An antibody Fv against a Frankia peptidase inhibitor family I36 protein

A loop tryptophan, with a broad ring to pack against and an NH that can donate a hydrogen bond, is the landmark of this site on a peptidase inhibitor family I36 protein from Frankia gtarii. All structures here are computed, and every verdict on binding comes from a prediction of the interface rather than a measurement.

The target sequence is: PAPGFSTAPTKSGRNDGGGSATHLDGVCNLYSTGDGDLCLWYFQKYWGSHADFYVSDNNLNNNTFSSLGIGQGSQVGNNAESAWNYDQHLTARVYTGVNSTGTWGTISPSSGGDFTSTFINNVESFIWT

The starting Fv is: VH: EVKLEESGGGLVQPGGSMKLSCAASGFTLGDYDMDWVRQSPEKGLEWVAEIKPKLQNYATNYAESVKGRFTISRDDSRSVVYLQMNNLKPEDTGIYYCTGHLIPYWGQGTTLTVSS VL: DIVLTQSPASLAVSLGQRATISCRASESVKEGSRNYLNWFQQKAGQPPKFLIYAGSKTLSGVPARFSGSGSGTDFSLIIHPVEEDDTAVYFCQQYKTTEITFGGGTKLEIK

In silico complex, binder last:
């Protein structure tokens, strides 16, 4: 399995391409500090099961949607249709390939929506910037 | 275990009012779009109302047949969804289910009968 | 509103055989790469039970004899082999639009 990954920018917690990210409990967190998760949903419009990510994740193919909803248990990589960045300061940069490869796009702090045609069901990693 | 439990149905005269409740447990209600769907022999399954979670500002939508008469609401801290029904008509008779967008569970339903 | 038309309204199938239930939408229920069409089973006196999502994906815990196919406007629910426990009404649902709509249902009986 791949080794863990550094987070950039510096968020605490574990980033492991072969494992789960911190807070994969099905809850999209926003802390009083303004730190928050990137959440990814199986369907557009934030519908269905979601997966929550506090730290950067360089291989979403090793993660599953964990919240209650249709799509629960499905692989996150290449299966997310919408996202919300709960972090109030950091931008989430999403990639179509694992390990920050391929085409990328950004999700600004406190923003999100349905993925465009380039990224819908096609995101495999992300980093905090 | 995931559970949705509707209550508050009963017999009511035309023009009357009733409030239904849906208690949710086993999941975080506040993260989900929630709906009321009703079922009658005459019309089958019919969507009634939707309320969105906090992320979408608790926005609501109603079927045209109930708009202006019904109000959907939620109290996420108590894990309950409500349906306030006013000016009830015989065609509102049916079994009312609480469910969510793409949640694989429906409640057992609560029966509303609107009859003189 | 997107109208969902199911056919047939009822069918009787011998134990072990194949049942095919059709659902046709008045306009496409596909958004992005996914079909926003579900299939439900409802046994007498019970609430609906979720079977198939996204047109063809089987919910965890649903027996493998249930499958869904189709895209856009034309969808099928297939039950093979049919078992005694499958006696129920089956209906499709679209949720592409705010106004969720349902098919009229198909009653399946085991001969």
């Amino acid at each position: 399995p791949a080794p863990g990954f550094s987070t950039a920018p510096t968020k605490s917690g574990r980033n492991d391409g072969g494992g789960s990210a911190t807070h994969l409990d099905g809850v999209c967190n926003l802390y009083s500090t303004g730190d928050g998760d990137l959440c990814l949903w199986y369907f557009q419009k934030y519908w269905g099961s979601h997966a929550d990510f506090y730290v950067s994740d360089n291989n979403l193919n090793n993660n599953t949607f964990s919240s209650l909803g249709i799509g629960q248990g499905s692989q996150v990589g290449n299966n997310a249709e919408s996202a919300w960045n709960y972090d109030q300061h950091l931008t989430a940069r999403v990639y179509t390939g694992v390990n920050s490869t391929g085409t990328w796009g950004t999700i600004s702090p406190s923003s999100g929506g349905d993925f465009t045609s380039t990224f819908i069901n096609n995101v495999e990693s992300f980093i905090w910037t | 275990e995931v559970k949705l439990e509707e209550s508050g149905g009963g017999l009511v005269q035309p023009g009357g009012s009733m409030k239904l409740s849906c208690a949710a447990s086993g999941f975080t209600l506040g993260d989900y779009d929630m709906d009321w769907v009703r079922q009658s022999p005459e019309k089958g399954l019919e969507w009634v109302a939707e309320i969105k979670p906090k992320l979408q500002n608790y926005a609501t939508n109603y079927a045209e047949s109930v708009k202006g008469r019904f109000t959907i609401s939620r109290d996420d801290s108590r894990s309950v969804v409500y349906l306030q029904m006013n000016n009830l008509k015989p065609e509102d008779t049916g079994i009312y289910y609480c469910t969510g967008h793409l949640i694989p569970y429906w409640g057992q339903g609560t029966t509303l009968t609107v009859s003189s | 509103d997107i109208v969902l038309t199911q056919s047939p309204a009822s069918l009787a199938v011998s134990l072990g055989q194949r049942a095919t239930i059709s659902c046709r939408a008045s306009e496409s229920v596909k958004e992005g790469s996914r079909n926003y069409l579900n299939w439900f089973q409802q046994k007498a006196g019970q609430p609906p039970k979720f079977l198939i999502y996204a047109g063809s994906k089987t919910l965890s815990g649903v027996p493998a004899r249930f499958s869904g196919s189709g895209s856009g406007t034309d969808f099928s629910l297939i039950i093979h082999p049919v078992e005694e426990d499958d006696t129920a009404v089956y209906f499709c649902q679209q949720y592409k639009t705010t106004e969720i709509t349902f098919g009229g249902g198909t009653k399946l009986e085991i001969k």

Numbering runs sequentially along each chain. Antibody residues are marked heavy or light, and all others belong to the target. The tryptophan is W47, in the loop from Y42 to G48, which the antibody meets together with a second loop around L68 and I70 and the strand residue E81. Each trial modifies the parent, the best design so far.

The first trial is heavy L102K + light E31G + light Y53N. Heavy L102, in CDR-H3, packs against F43, W47 and I70 and shares a backbone hydrogen bond with I70. Light E31 grazes Q44, and light Y53, in the framework, rests on Y42 and I70. The variant is a far poorer predicted binder. It has no reliable pose, but a positive charge among those nonpolar groups is a plausible cost.

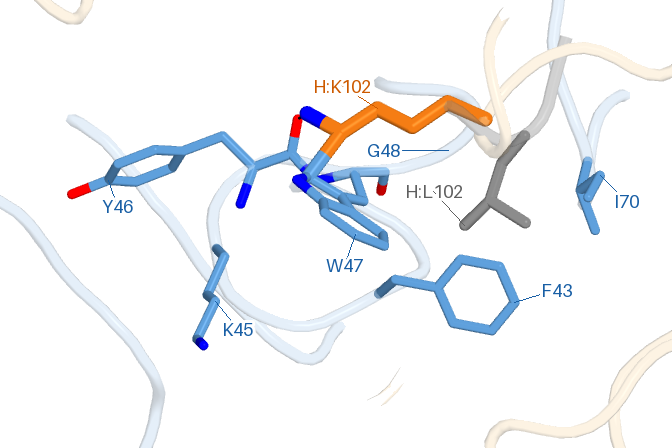
Heavy L102K near F43, W47 and I70, with the old side chain gray, the new one orange and target residues blue. These views use one predicted model apiece and draw its polar contacts as dashes; some don't hold up in repeat predictions, and the text doesn't count them.

Next comes heavy H101I + light E31H + light G32R. Heavy H101 lies against W47, while the light CDR-L1 pair brush Q44 and, for light G32, I120. Predicted binding is essentially unchanged, and the parent stays. Light H31 hydrogen-bonds to Q44 and light R32 reaches S117 and I120, but heavy I101 leaves W47 and heavy Y32 loses its bond to S67. Gains and losses may cancel.

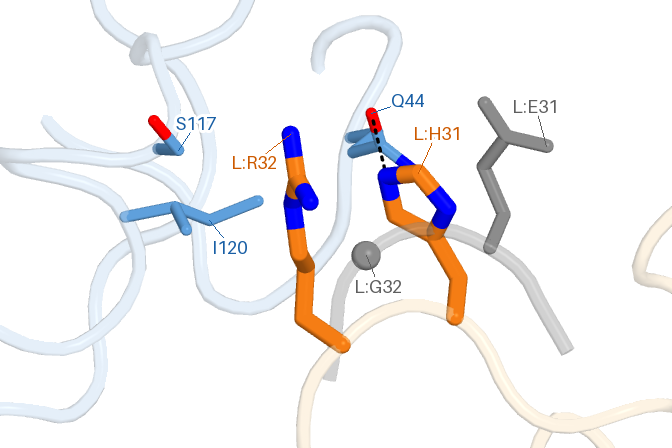
Light G32R and light E31H beside Q44, S117 and I120.

Heavy L102H + heavy P104I + light Y53F alters residues that all touch I70, with heavy P104 also covering G69. This is predicted to impair binding severely, and no dependable pose emerges. Histidine is more polar than leucine, and removing proline may loosen CDR-H3, but neither effect is isolated.

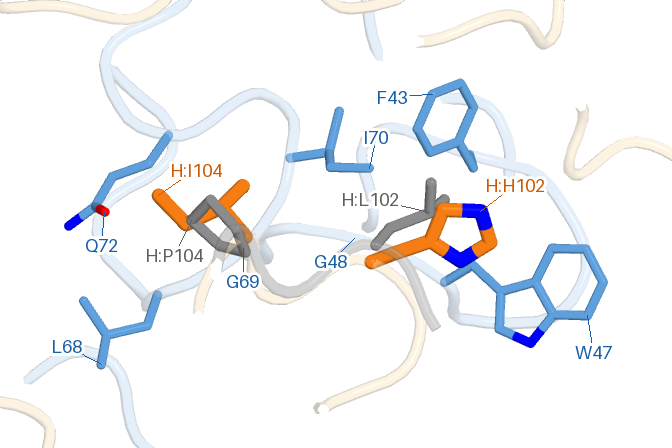
Heavy L102H and heavy P104I near F43, W47, G69 and I70.

In heavy K52I + heavy P104V + light Y95R, the proline changes along with a CDR-H2 lysine that skims W47 and a CDR-L3 tyrosine packed on F43 and W47. The set is expected to hurt badly. With no trustworthy pose, one can only suspect that arginine substitutes poorly for a ring between aromatic neighbors.

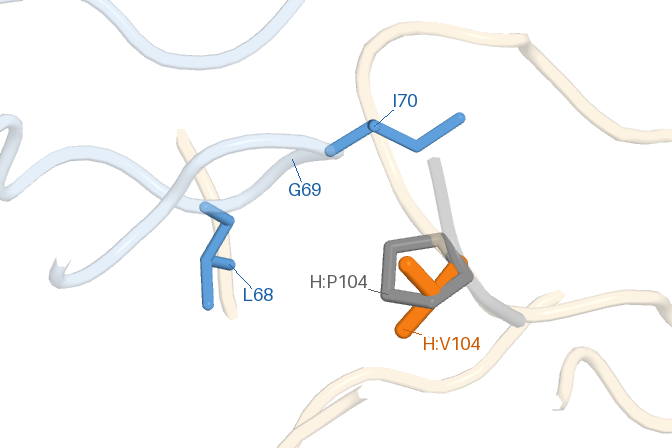
Heavy P104V beside L68, G69 and I70.

Heavy L102K + light E31D + light S33D revisits the leucine on F43, W47 and I70 and the glutamate near Q44, and replaces a serine that hydrogen-bonds to N121. Predicted binding falls sharply, leaving the pose uncertain. Lysine at heavy 102 has now fared badly with different companions, which makes it the natural suspect.

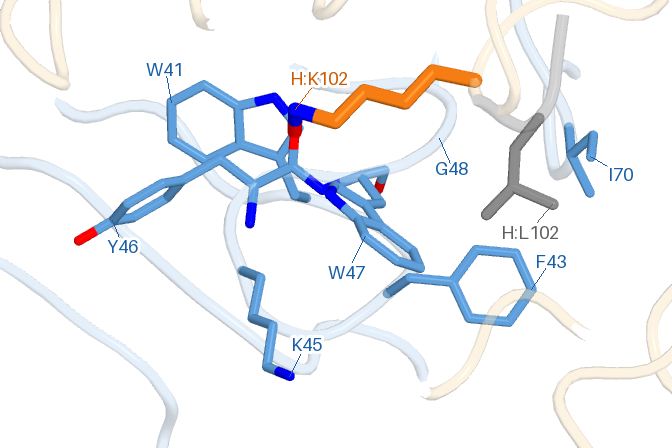
Heavy L102K among F43, W47, G48 and I70.

The next trial is heavy Y32M + light Y53R. Heavy Y32, in CDR-H1, packs on L68 and hydrogen-bonds to S67 and the L68 backbone, while light Y53 covers Y42 and I70. The result is a much poorer predicted binder with no settled pose. Both flat rings are gone, and methionine cannot stand in for a hydroxyl.

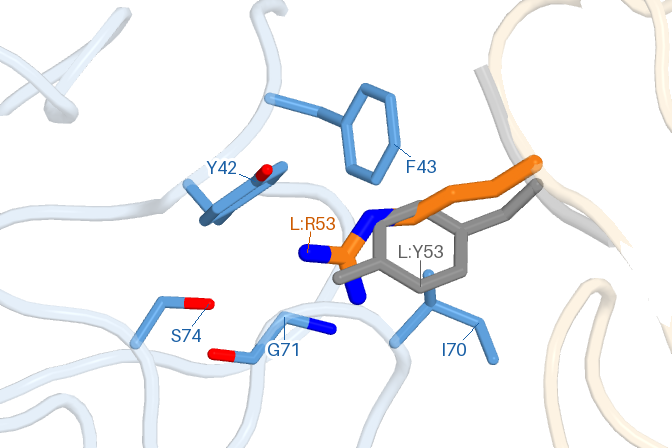
Light Y53R near Y42 and I70, overlaid on the parent's pose.

Heavy L102P + light R34S + light L59Y combines the CDR-H3 leucine, a CDR-L2 leucine at the fringe of I70, and a heavily connected CDR-L1 arginine. Light R34 forms a salt bridge with E81, packs on Y42 and F43, and hydrogen-bonds to N79, N121 and the Y42 backbone. These replacements are expected to hurt. Heavy P102 keeps the leucine's contacts and adds G48, and light Y59 makes no lasting contact. Light S34 holds only a hydrogen bond to E81, so the lost arginine network is the likelier cause.

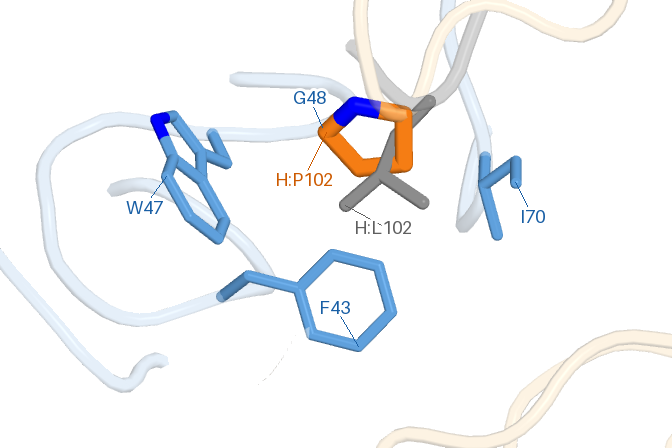
Heavy L102P against F43, W47, G48 and I70.

Heavy Y32I + light K57D + light L59D replaces the tyrosine on S67 and L68 and residues that just reach Y42 and I70. It gives a poorer predicted binder. Heavy I32 still packs on L68 but makes no hydrogen bonds, and the aspartates add no firm contact. Nonpolar bulk alone may be insufficient at heavy 32.

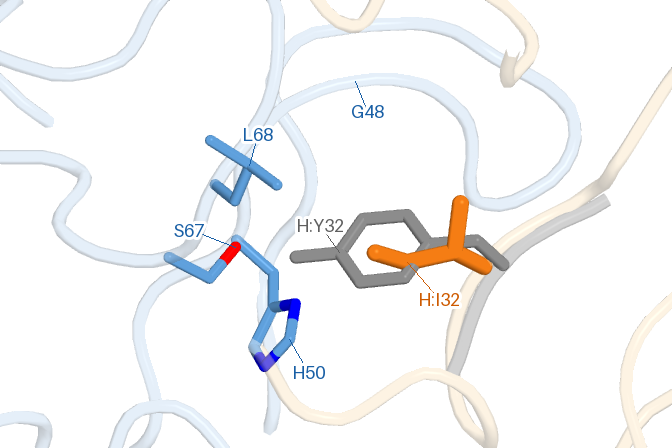
Heavy Y32I beside S67 and L68.

Heavy H101M + heavy L102E changes adjacent residues that both touch W47, the leucine also meeting F43 and I70. The pair is predicted to improve binding and becomes the parent. Both new side chains pack on W47. Heavy E102 keeps the backbone bond to I70 and adds a hydrogen bond to the G48 backbone, while light Y95 gains I70. The heavy D31 contact with H50 and the heavy Y32 bond to S67 lapse. A carboxylate can accept a bond from a backbone NH, which may explain why glutamate suits a spot where lysine seems not to, though methionine may share the credit.

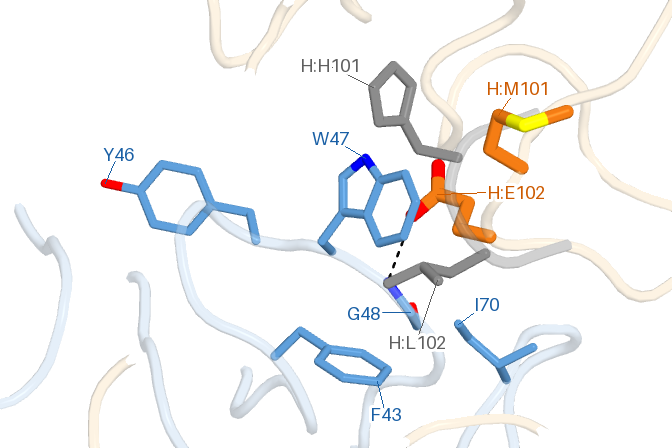
Heavy L102E and heavy H101M around W47, G48 and I70.

Then comes heavy Q56E + heavy Y105M + light Y36I. Heavy Q56 packs on Y46 and heavy Y105 on L68, while light Y36 touches F43 and hydrogen-bonds to E81 and the Q44 backbone. A large loss of binding is predicted. Heavy E56 leaves Y46 and only grazes K45, heavy M105 loses L68, and light I36 keeps just F43. Any of these losses could contribute.

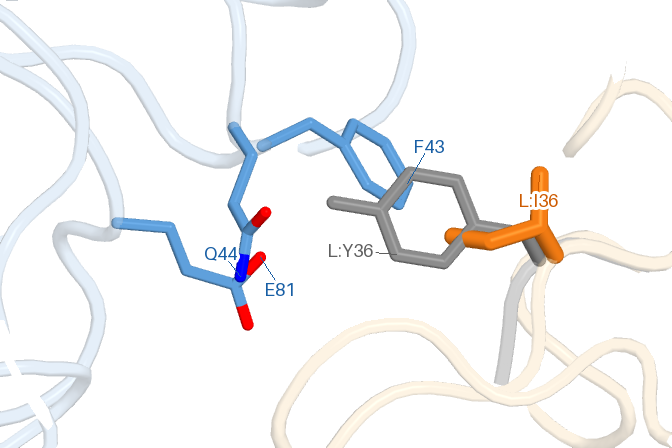
Light Y36I near F43, Q44 and E81.

Light G32L + light R34N + light K57Y replaces the arginine paired with E81 and residues in faint contact with Q44 and Y42. This is expected to hurt greatly, and the pose is unresolved. Asparagine is neutral and probably too short to span the arginine's partners.

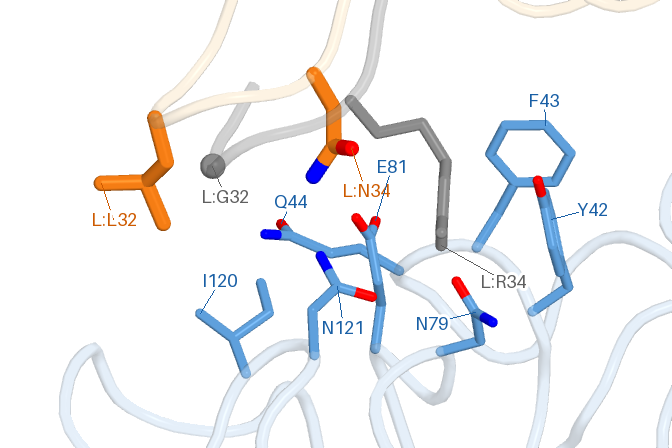
Light R34N and light G32L near Y42, Q44, E81 and N121, overlaid on the parent's pose.

In heavy T28P + heavy P53I + light G32N, neither heavy residue has a stable target contact, and the glycine only skims Q44. The variant is a better predicted binder and takes over as parent. Light N32 packs on I120 and hydrogen-bonds to N121 through its backbone, heavy I53 brushes Y46, and heavy P28 stays clear. Light E31 gains a bond to Q44 and light Y53 one to the G71 backbone. Meanwhile, bonds from light S33 to N121, light R34 to the N79 backbone and light Y36 to the Q44 backbone disappear. A better seated CDR-L1 is plausible, but the heavy replacements could also act through loop shape.

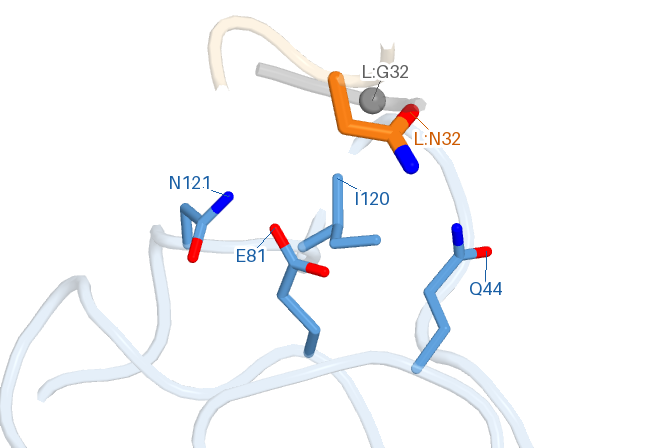
Light G32N beside Q44, I120 and N121.

Heavy F27L + light R34I + light L59I changes a ring on L68, the arginine at E81 and the leucine bordering I70. It is predicted to impair binding. Heavy L27 and light I59 keep their predecessors' contacts, whereas light I34 hardly reaches F43 and E81. An apolar side chain cannot serve that polar cluster, which likely accounts for the decline.

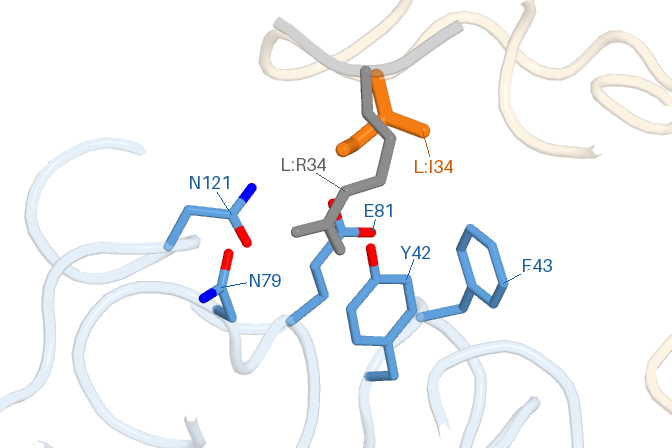
Light R34I facing Y42, F43, N79, E81 and N121.

Heavy Y32N + heavy E102P + light R34H involves the residues bonded to the L68 backbone, the G48 backbone and E81, respectively. Predicted binding weakens. Heavy N32 loses contact, and heavy P102 merely packs on G48. Light H34 touches F43 and hydrogen-bonds to E81, without the salt bridge. With losses across the site, no single cause stands out.

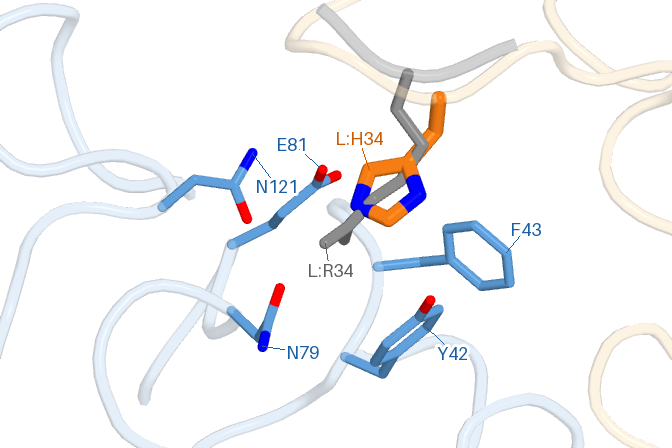
Light R34H near F43, N79, E81 and N121.

Heavy L55V + light Y95I shrinks a CDR-H2 leucine on Y46 and W84 and the tyrosine on F43, W47 and I70. The outcome is a far poorer predicted binder. Heavy V55 keeps W84 but trades Y46 for Y86, light I95 loses I70, and heavy E102 loses its bond to G48. These branched side chains may lack the reach to fill the same spaces.

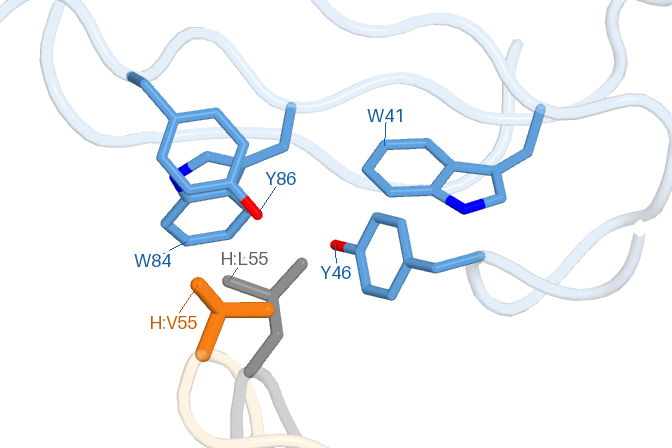
Heavy L55V among W41, Y46, W84 and Y86.

Light N32G + light R34Y removes the asparagine on I120 and N121 and the arginine bridging to E81. The pair is expected to hurt. Glycine makes no lasting contact, light Y34 packs only on F43, and light Y36 loses its bond to E81. A large ring apparently cannot replace arginine's charge and hydrogen bonding.

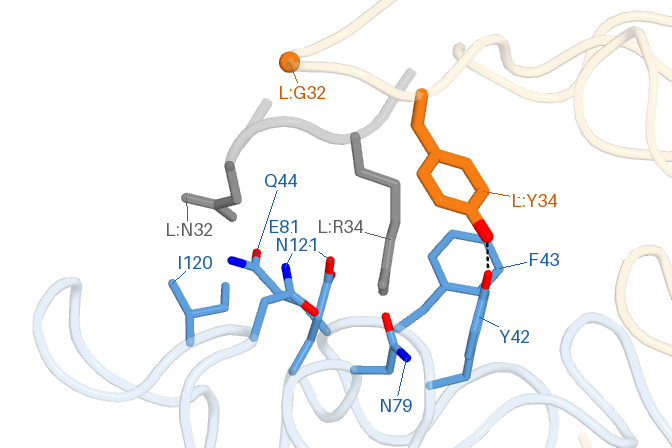
Light R34Y and light N32G near F43, E81, I120 and N121.

Heavy Y105Q + light Y36L + light K96Y replaces a tyrosine on L68, a tyrosine touching F43 and bonded to E81, and a lysine now without stable contact. This set is expected to help and becomes the parent. Light L36 keeps F43, the other new residues make no steady contact, and light R34 gains bonds to the Y42 side chain and N79 backbone. Leucine may let the arginine settle, but the contacts do not fully explain the gain. Similar losses at heavy 105 and light 36 accompanied heavy Q56E earlier, so that drop may reflect the lost Y46 contact or the particular side chains used.

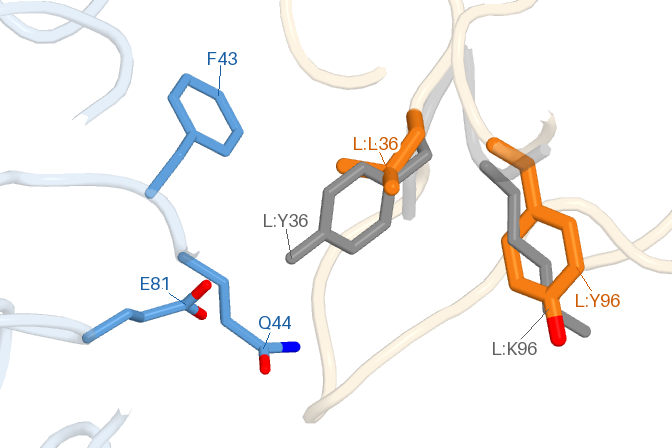
Light Y36L and light K96Y, with F43, Q44 and E81 drawn.

That design is the best overall and a far better predicted binder than the start, with a confidently modelled interface. It carries heavy T28P + H101M + L102E + P53I + Y105Q and light G32N + Y36L + K96Y.

Its sequence is: VH: EVKLEESGGGLVQPGGSMKLSCAASGFPLGDYDMDWVRQSPEKGLEWVAEIKIKLQNYATNYAESVKGRFTISRDDSRSVVYLQMNNLKPEDTGIYYCTGMEIPQWGQGTTLTVSS VL: DIVLTQSPASLAVSLGQRATISCRASESVKENSRNLLNWFQQKAGQPPKFLIYAGSKTLSGVPARFSGSGSGTDFSLIIHPVEEDDTAVYFCQQYYTTEITFGGGTKLEIK

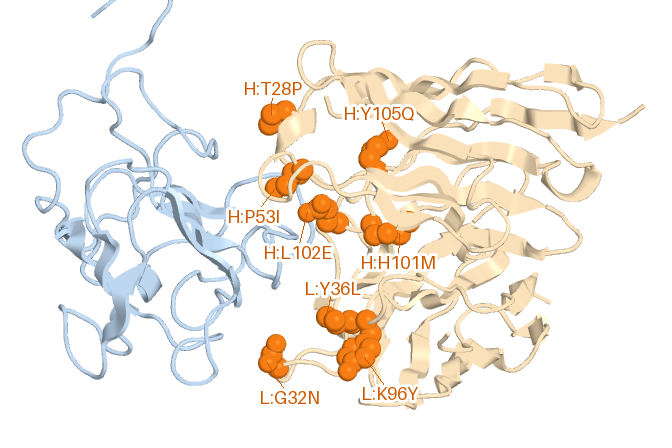
The final complex, with the target pale blue, the antibody pale orange and side chains that differ from the start as orange spheres.

The predictions favor a binder that surrounds W47 and F43 with packing surface and gives the nearby polar groups specific partners, although no replacement was tested alone. At light 34 they favor arginine, linking E81 with Y42, N79 and N121; every design without it is a poorer predicted binder than its parent. Heavy M101 and heavy E102 suit W47, with the glutamate bonding to the G48 backbone, and heavy D33 hydrogen-bonds to the tryptophan throughout the retained designs. Tyrosines are preferred at light 95 against F43, W47 and I70, at light 53 against Y42 and I70, and at heavy 32 against L68. Heavy L55 and heavy Q56 cover Y46, and light N32 extends the interface to I120 and N121. Leucine can serve F43 at light 36, and heavy 105 need not touch the target. The predictions argue against lysine or histidine at heavy 102, branched replacements for heavy P104, and shortening heavy L55 while giving up the ring at light 95.